Side-chain swaps in a nanobody designed against TolA

The target was TolA, an inner membrane protein involved in cell envelope integrity, and the sequence used may represent only one domain.

Target sequence: MNRKVYLLAATLLIGCQGNDQQSQKQKQEFRVVNSWANDFINAVMGDFSDINEYAGRSCTIRVHQPKGSHKITGMRVVEGDTRLCIAATKAIQAASDKGVLPLTPGPVGEEFPLDINP

Starting nanobody (VHH) sequence: DVQLVESGGGSVQAGGSLRLSCAASGKIDKIFIMGWFRQAPGKEREGVAAGQTFSDTTYYADSVKGRFTVSLDNAENTVYLQMNSLKPEDTALYYCAASRAVYIEEIKPSDFDYWGQGTQVTVSS

The two are predicted to dock like this:
Amino acid sequence: MNRKVYLLAATLLIGCQGNDQQSQKQKQEFRVVNSWANDFINAVMGDFSDINEYAGRSCTIRVHQPKGSHKITGMRVVEGDTRLCIAATKAIQAASDKGVLPLTPGPVGEEFPLDINP
Amino acid sequence: DVQLVESGGGSVQAGGSLRLSCAASGKIDKIFIMGWFRQAPGKEREGVAAGQTFSDTTYYADSVKGRFTVSLDNAENTVYLQMNSLKPEDTALYYCAASRAVYIEEIKPSDFDYWGQGTQVTVSS
């Protein structure tokens, strides 16, 4: 069973690396973003019991989550199968209503894509 | 690519009722929110009521809660606004609007992608 829900986090726009301190900062930010992405996906999957009904389909949703909030304040479908996108919206909203979504880390903006490929 | 056509506007005395309709046509497969805005002369367009096309979730401006009801007929791709207990302050040009957003926190013009031409509602005292 391959559940492919992943987060295309906002690109970390780190400028030209001027020294080793900036390289270590980039590595730390990748770890923070990756940890957050996994936590976000796990929280959403807890409310997405019917995801296997959509195997082979895809959906991309742009999500808005204010800094310091465990709640989503907006979602827009970018592309994908309408039925999967509706189901994903319901799962994301359920996780948001429960307060189980992680806070967005500093490197991630308040708006980010979520790609769902069951 | 989406067309919205309003109907049902008119004049009524305070305390009366009106029902607005808005039919959507065109590329509506990615329209997930439909609703109503209004604009009085000299004022900014403001959100009135909206609903998700795929659930029972609805949104209302505080000024209309308990008096107005939004409903959707997905088979006809039509949104309705039942306006009861109308007040002179409800006088405005009412616009139907549609959005590709699937979830919003409040009804803001920037969240809506398609707009009708508007239908006038006039409430006299």

The site on the target comprised a strand from T73 to V77, the adjoining loop residue I72, and a helical surface bearing T82, C85, I86, T89, K90 and Q93. Residues are numbered sequentially along each chain, without an antibody numbering scheme. All structures were predicted, and every binding outcome was computed from them rather than measured. Each candidate was built from and compared with the best design so far, called the reference. Swaps always refer to the binder.

With Y103F in CDR3, the predicted affinity of the binder for the target fell sharply. Y103 had rested against target T73, M75 and Q93, with its backbone hydrogen-bonded to that of M75. The candidate could not be placed reliably on the target. Phenylalanine lacks only the hydroxyl, which suggested that this group mattered, although no specific hydroxyl contact explained the loss.

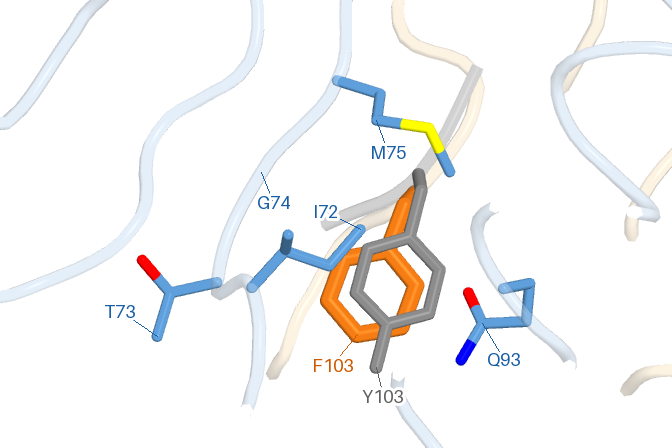
Y103F beside target I72, T73, G74, M75 and Q93, with the old side chain in gray, the new one in orange and target residues in blue. Each close-up shows one of several predicted models, with close polar atoms joined by dashes; a bond that most other predictions lack is treated as absent in the text.

The model indicated that Y103I greatly weakened the interface, and again it settled on no dependable binding position. Isoleucine is hydrophobic but shorter and branched near the backbone, so it probably could not replace a flat ring lying across target T73, M75 and Q93.

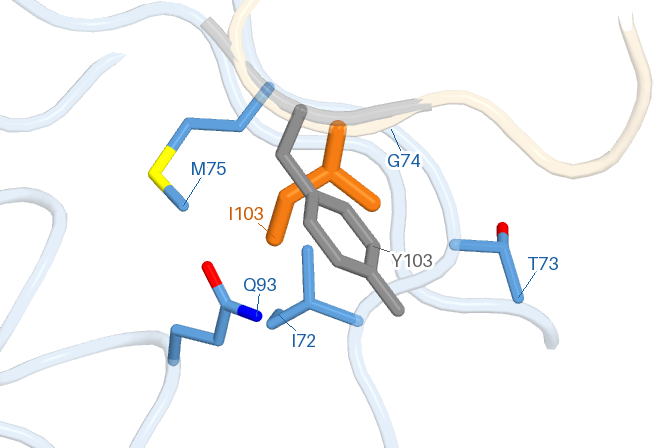
Y103I with target I72, T73, G74, M75 and Q93.

Judged against the reference, the D29E variant's predicted hold was neither firmer nor looser. In CDR1, D29 had only grazed target T82, and the longer glutamate made no consistent contact. Binder Y103 gained contact with target I72, but the position of the swap appeared peripheral, and the starting design remained the reference.

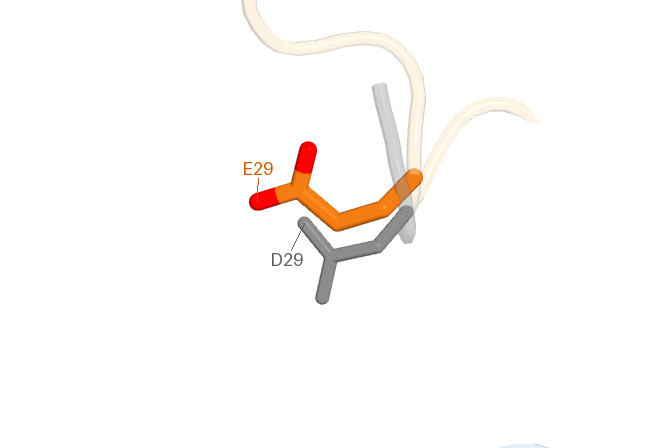
D29E, with no target residue near enough to be drawn.

If V102I were made, the model suggested, binding would be greatly improved. This CDR3 valine had touched target M75 and T89 and shared a backbone hydrogen bond with M75. Isoleucine preserved those contacts and also reached V77 and I86. Its extra carbon probably filled hydrophobic space between the target's strand and helix. The candidate became the reference.

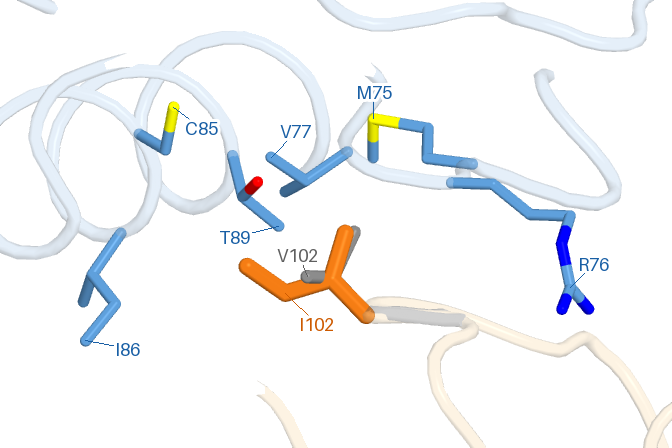
V102I among target M75, R76, V77, C85, I86 and T89.

With F54G in CDR2, computed affinity dropped steeply. The phenylalanine ring had lain against I86 and K90 on the target helix, and the glycine variant had no well-defined placement. Removing the side chain presumably left that surface uncovered and may also have loosened the loop.

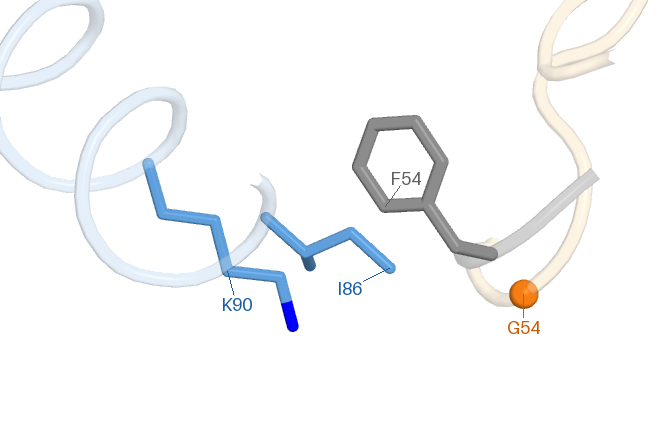
F54G, overlaid on the earlier design's pose, with target I86 and K90.

According to the model, R100Q strengthened the interface. Both the old and the new CDR3 residue only brushed target R76 and V77, so no added contact accounted for the gain. In the starting structure, however, R100 had sat close to the likewise positive R76, and neutral glutamine may have relieved that repulsion. The swap was carried forward.

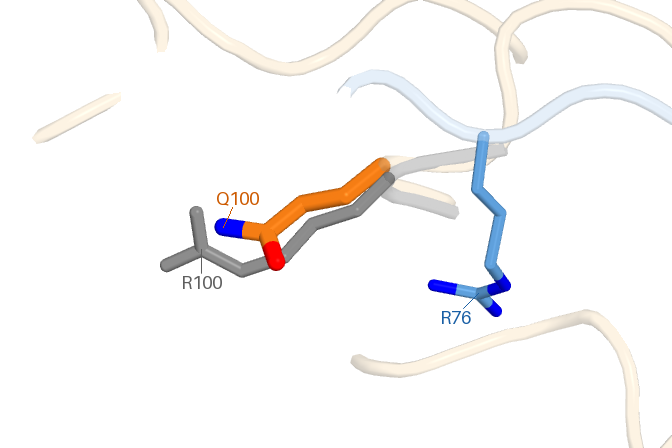
R100Q next to target R76.

Against this reference, the F54M/I102E variant's predicted grip was much looser. F54 had covered target I86 and K90, while I102 had contacted M75, V77, I86 and T89. The candidate yielded no trustworthy bound arrangement. Placing a carboxylate among largely nonpolar side chains was likely costly, as was losing the ring, but this candidate could not separate the two effects.

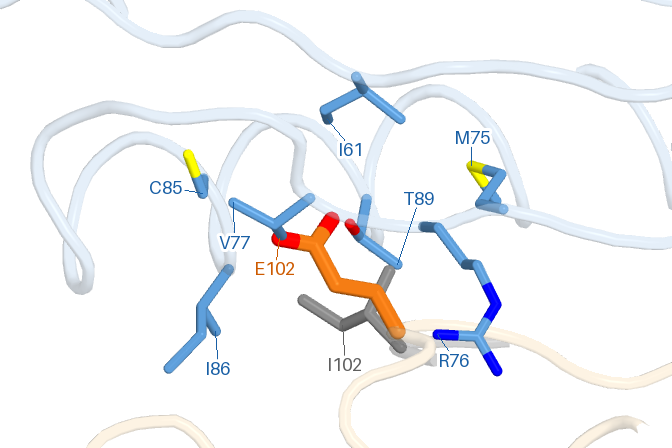
I102E from the F54M/I102E candidate, overlaid on the earlier design's pose, with target M75, R76, V77, C85, I86 and T89.

Were F54Y/E105A introduced, binding would be expected to improve. Y54 met target I86 and K90 as phenylalanine had. In CDR3, A105 retained both the contact with target T73 and the backbone hydrogen bond to it, so the glutamate side chain appeared dispensable. Binder K30 lost its hydrogen bonds to target T82 and the G80 backbone, and binder F32 lost contact with T82. These changes did not explain the gain, and neither swap could be credited from this comparison. Both entered the reference.

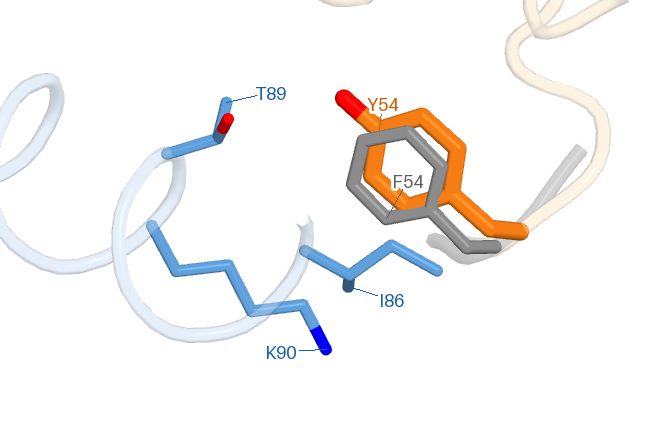
F54Y from the F54Y/E105A candidate, with target I86, T89 and K90.

With S99R in CDR3, predicted affinity fell a long way. The small serine had made only marginal contact with target R76, and the arginine variant could not be positioned with any certainty. Arginine may have crowded the loop, in addition to bringing a positive charge near R76.

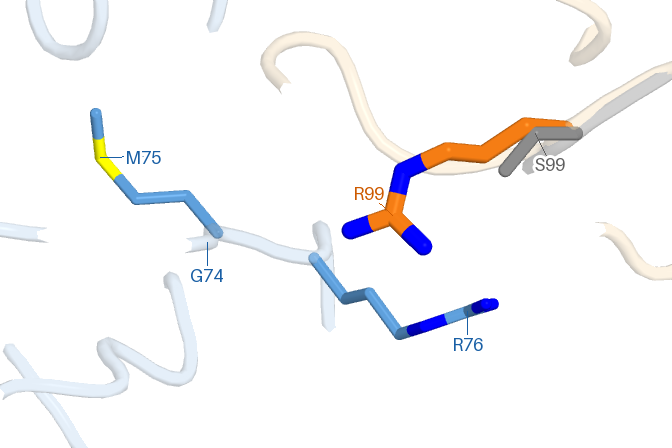
S99R, overlaid on the earlier design's pose, with target G74, M75 and R76.

In the model, D113Q weakened the interface. This CDR3 aspartate had formed a salt bridge with target R76, whereas glutamine had no lasting contact with the target. R76 also lost its contact with binder A101 and its hydrogen bond to the binder's D111 backbone, though it now touched I102. The negative charge probably helped hold R76 where these neighbors could engage it.

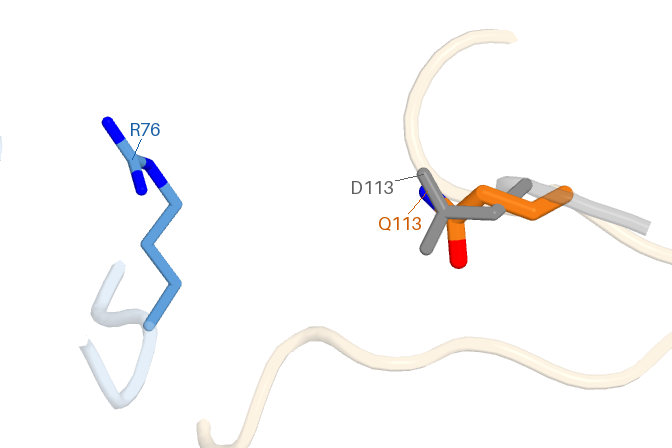
D113Q and target R76.

Relative to the reference, the S99N variant's computed hold was far looser. Asparagine skimmed target R76 much as serine had, but the hydrogen bond between R76 and the binder's D111 backbone disappeared. Since asparagine is neutral, charge could not explain both results at position 99. Limited room was a more plausible common cause, although the contacts alone did not account for so large a loss.

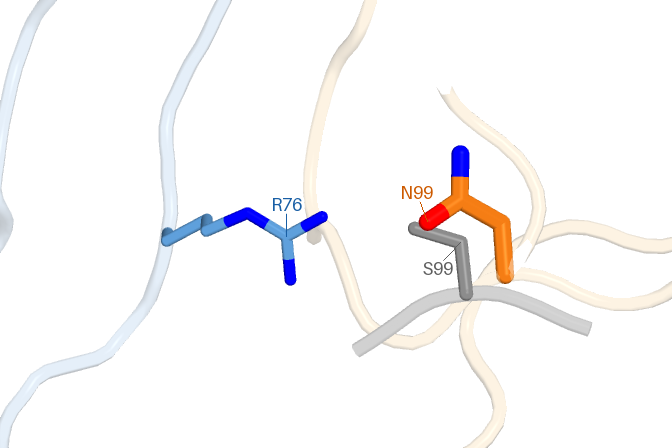
S99N and target R76.

If I104Y were made in CDR3, predicted binding would be compromised. Isoleucine had been in only faint contact with target T73 and G74, while tyrosine lay against G74 and hydrogen-bonded to R76. The added contacts left the decline unexplained. The larger ring may have strained the loop or competed with other partners of R76.

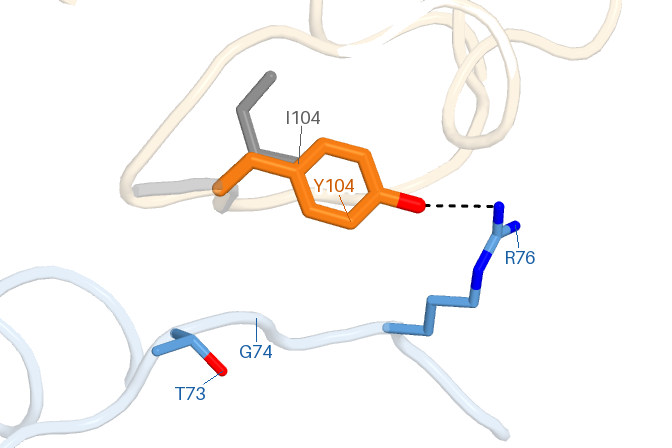
I104Y with target T73, G74 and R76.

With I102V/Y103L, modelled affinity declined sharply. Both positions kept their backbone hydrogen bonds to target M75. Valine, however, no longer reached V77, C85 or I86, and leucine covered I72 through M75 but lost the tyrosine's contact with Q93. Binder F32 picked up contact with target I86. Because I102V reversed an earlier large gain, it probably contributed, and the cost of leucine alone remained unknown.

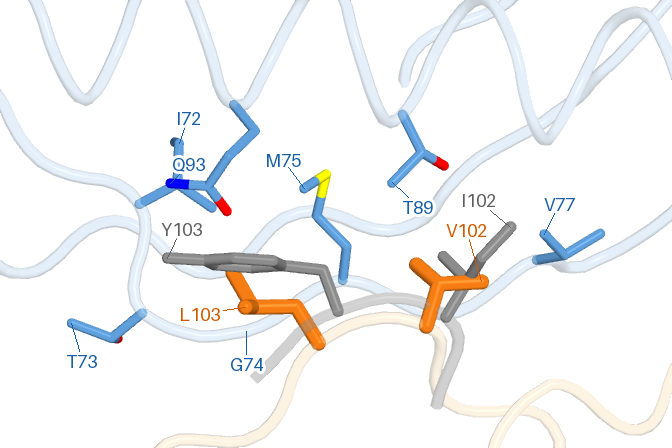
I102V/Y103L with target I72, T73, G74, M75, V77, T89 and Q93.

The model showed Y103E severely weakening the interface. Tyrosine in the reference spanned target I72, T73, G74, M75 and Q93, whereas the glutamate variant had no credible docked position. A flexible, charged side chain was presumably a poor substitute for a broad ring on this uncharged patch.

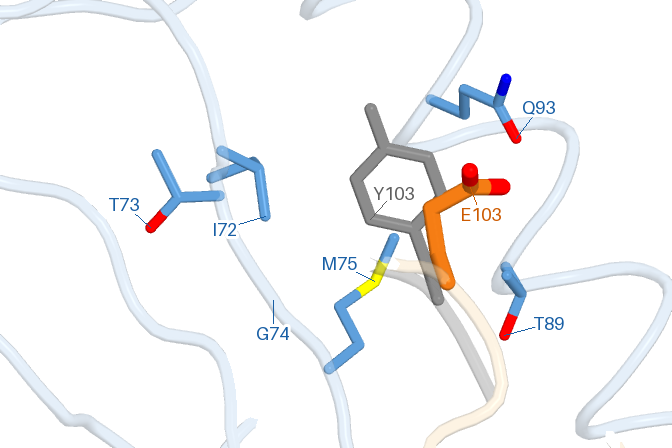
Y103E, overlaid on the earlier design's pose, with target I72, T73, G74, M75, T89 and Q93.

Compared with the reference, the Y103T variant's predicted hold was much weaker. Threonine kept the backbone pairing with target M75 and added a side-chain hydrogen bond to that backbone, but it touched only M75. The binder's D111 backbone also lost its bond to target R76. A hydroxyl on a short side chain apparently could not make up for the tyrosine's reach.

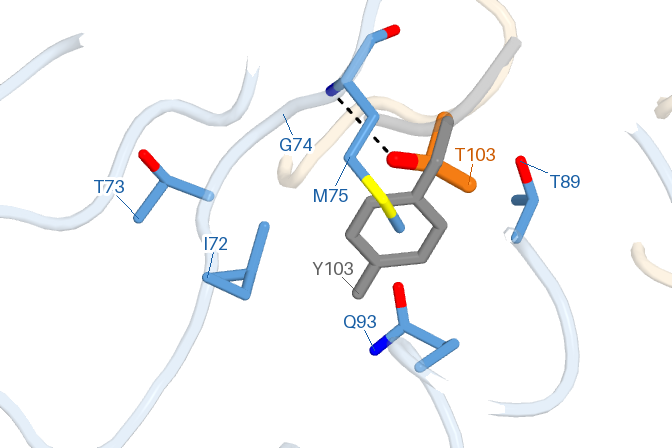
Y103T with target I72, T73, G74, M75, T89 and Q93.

If Y54F were made, binding would be expected to stay about the same. Either ring sat against target I86 and K90, and binder Q52 gained a hydrogen bond to target Q93. The hydroxyl at position 54 thus seemed unimportant, which pointed to E105A as the likelier source of the earlier joint gain. The reference kept Y54.

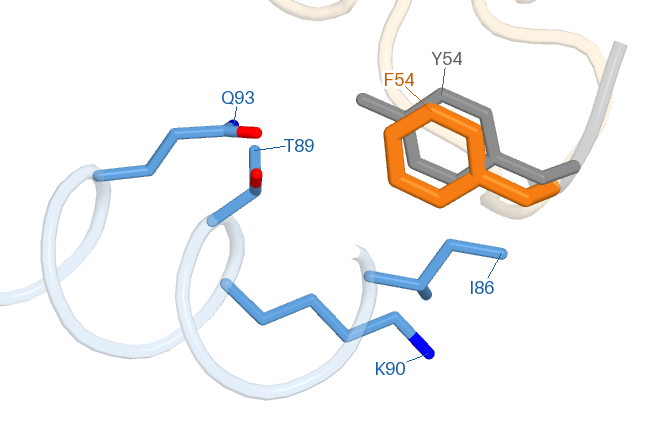
Y54F with target I86, T89, K90 and Q93.

With Y54M, predicted affinity fell markedly. Methionine still touched target I86 but no longer contacted K90. Together with the glycine and phenylalanine results, this suggested that a ring was needed to cover both I86 and the hydrocarbon part of the lysine side chain. It also implied that methionine could have contributed to the F54M/I102E loss.

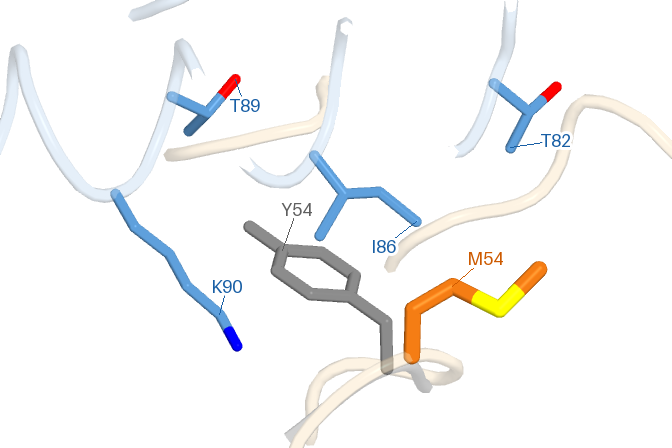
Y54M with target T82, I86, T89 and K90.

The best design overall carried F54Y/R100Q/V102I/E105A. It was predicted to bind far better than the starting nanobody, and its interface was modelled with confidence.

Final sequence: DVQLVESGGGSVQAGGSLRLSCAASGKIDKIFIMGWFRQAPGKEREGVAAGQTYSDTTYYADSVKGRFTVSLDNAENTVYLQMNSLKPEDTALYYCAASQAIYIAEIKPSDFDYWGQGTQVTVSS

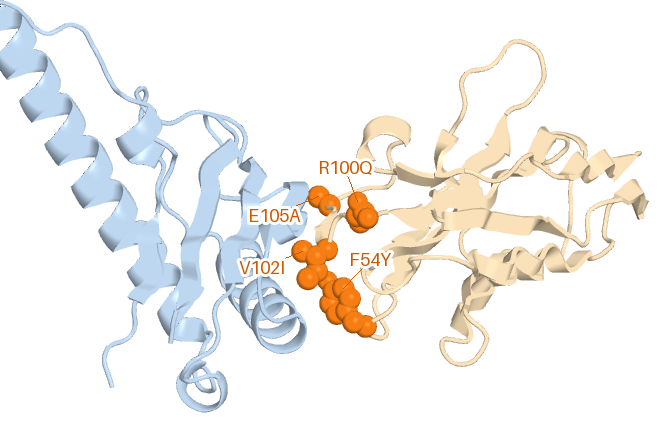
The whole final complex, with the target in pale blue, the binder in pale orange and side chains that differ from the start as orange spheres.

Taken together, the predictions favored a CDR3 that paired its backbone with the target strand, through binder positions 102 and 103 at M75 and position 105 at T73. They favored isoleucine at 102, filling the space among target M75, V77, C85, I86 and T89, and tyrosine at 103, stretching from target I72 to Q93. No tested replacement for that tyrosine was tolerated, even phenylalanine. Binder position 54 called for an aromatic ring, either phenylalanine or tyrosine, over target I86 and K90, while alanine sufficed at 105. Around target R76, the preferred binder residues were a negatively charged D113, a neutral residue at 100 and a small serine at 99. The predictions argued against positive charge near R76, larger side chains at 99, tyrosine at 104, and shorter or nonaromatic substitutes where position 102 or the two rings met the target.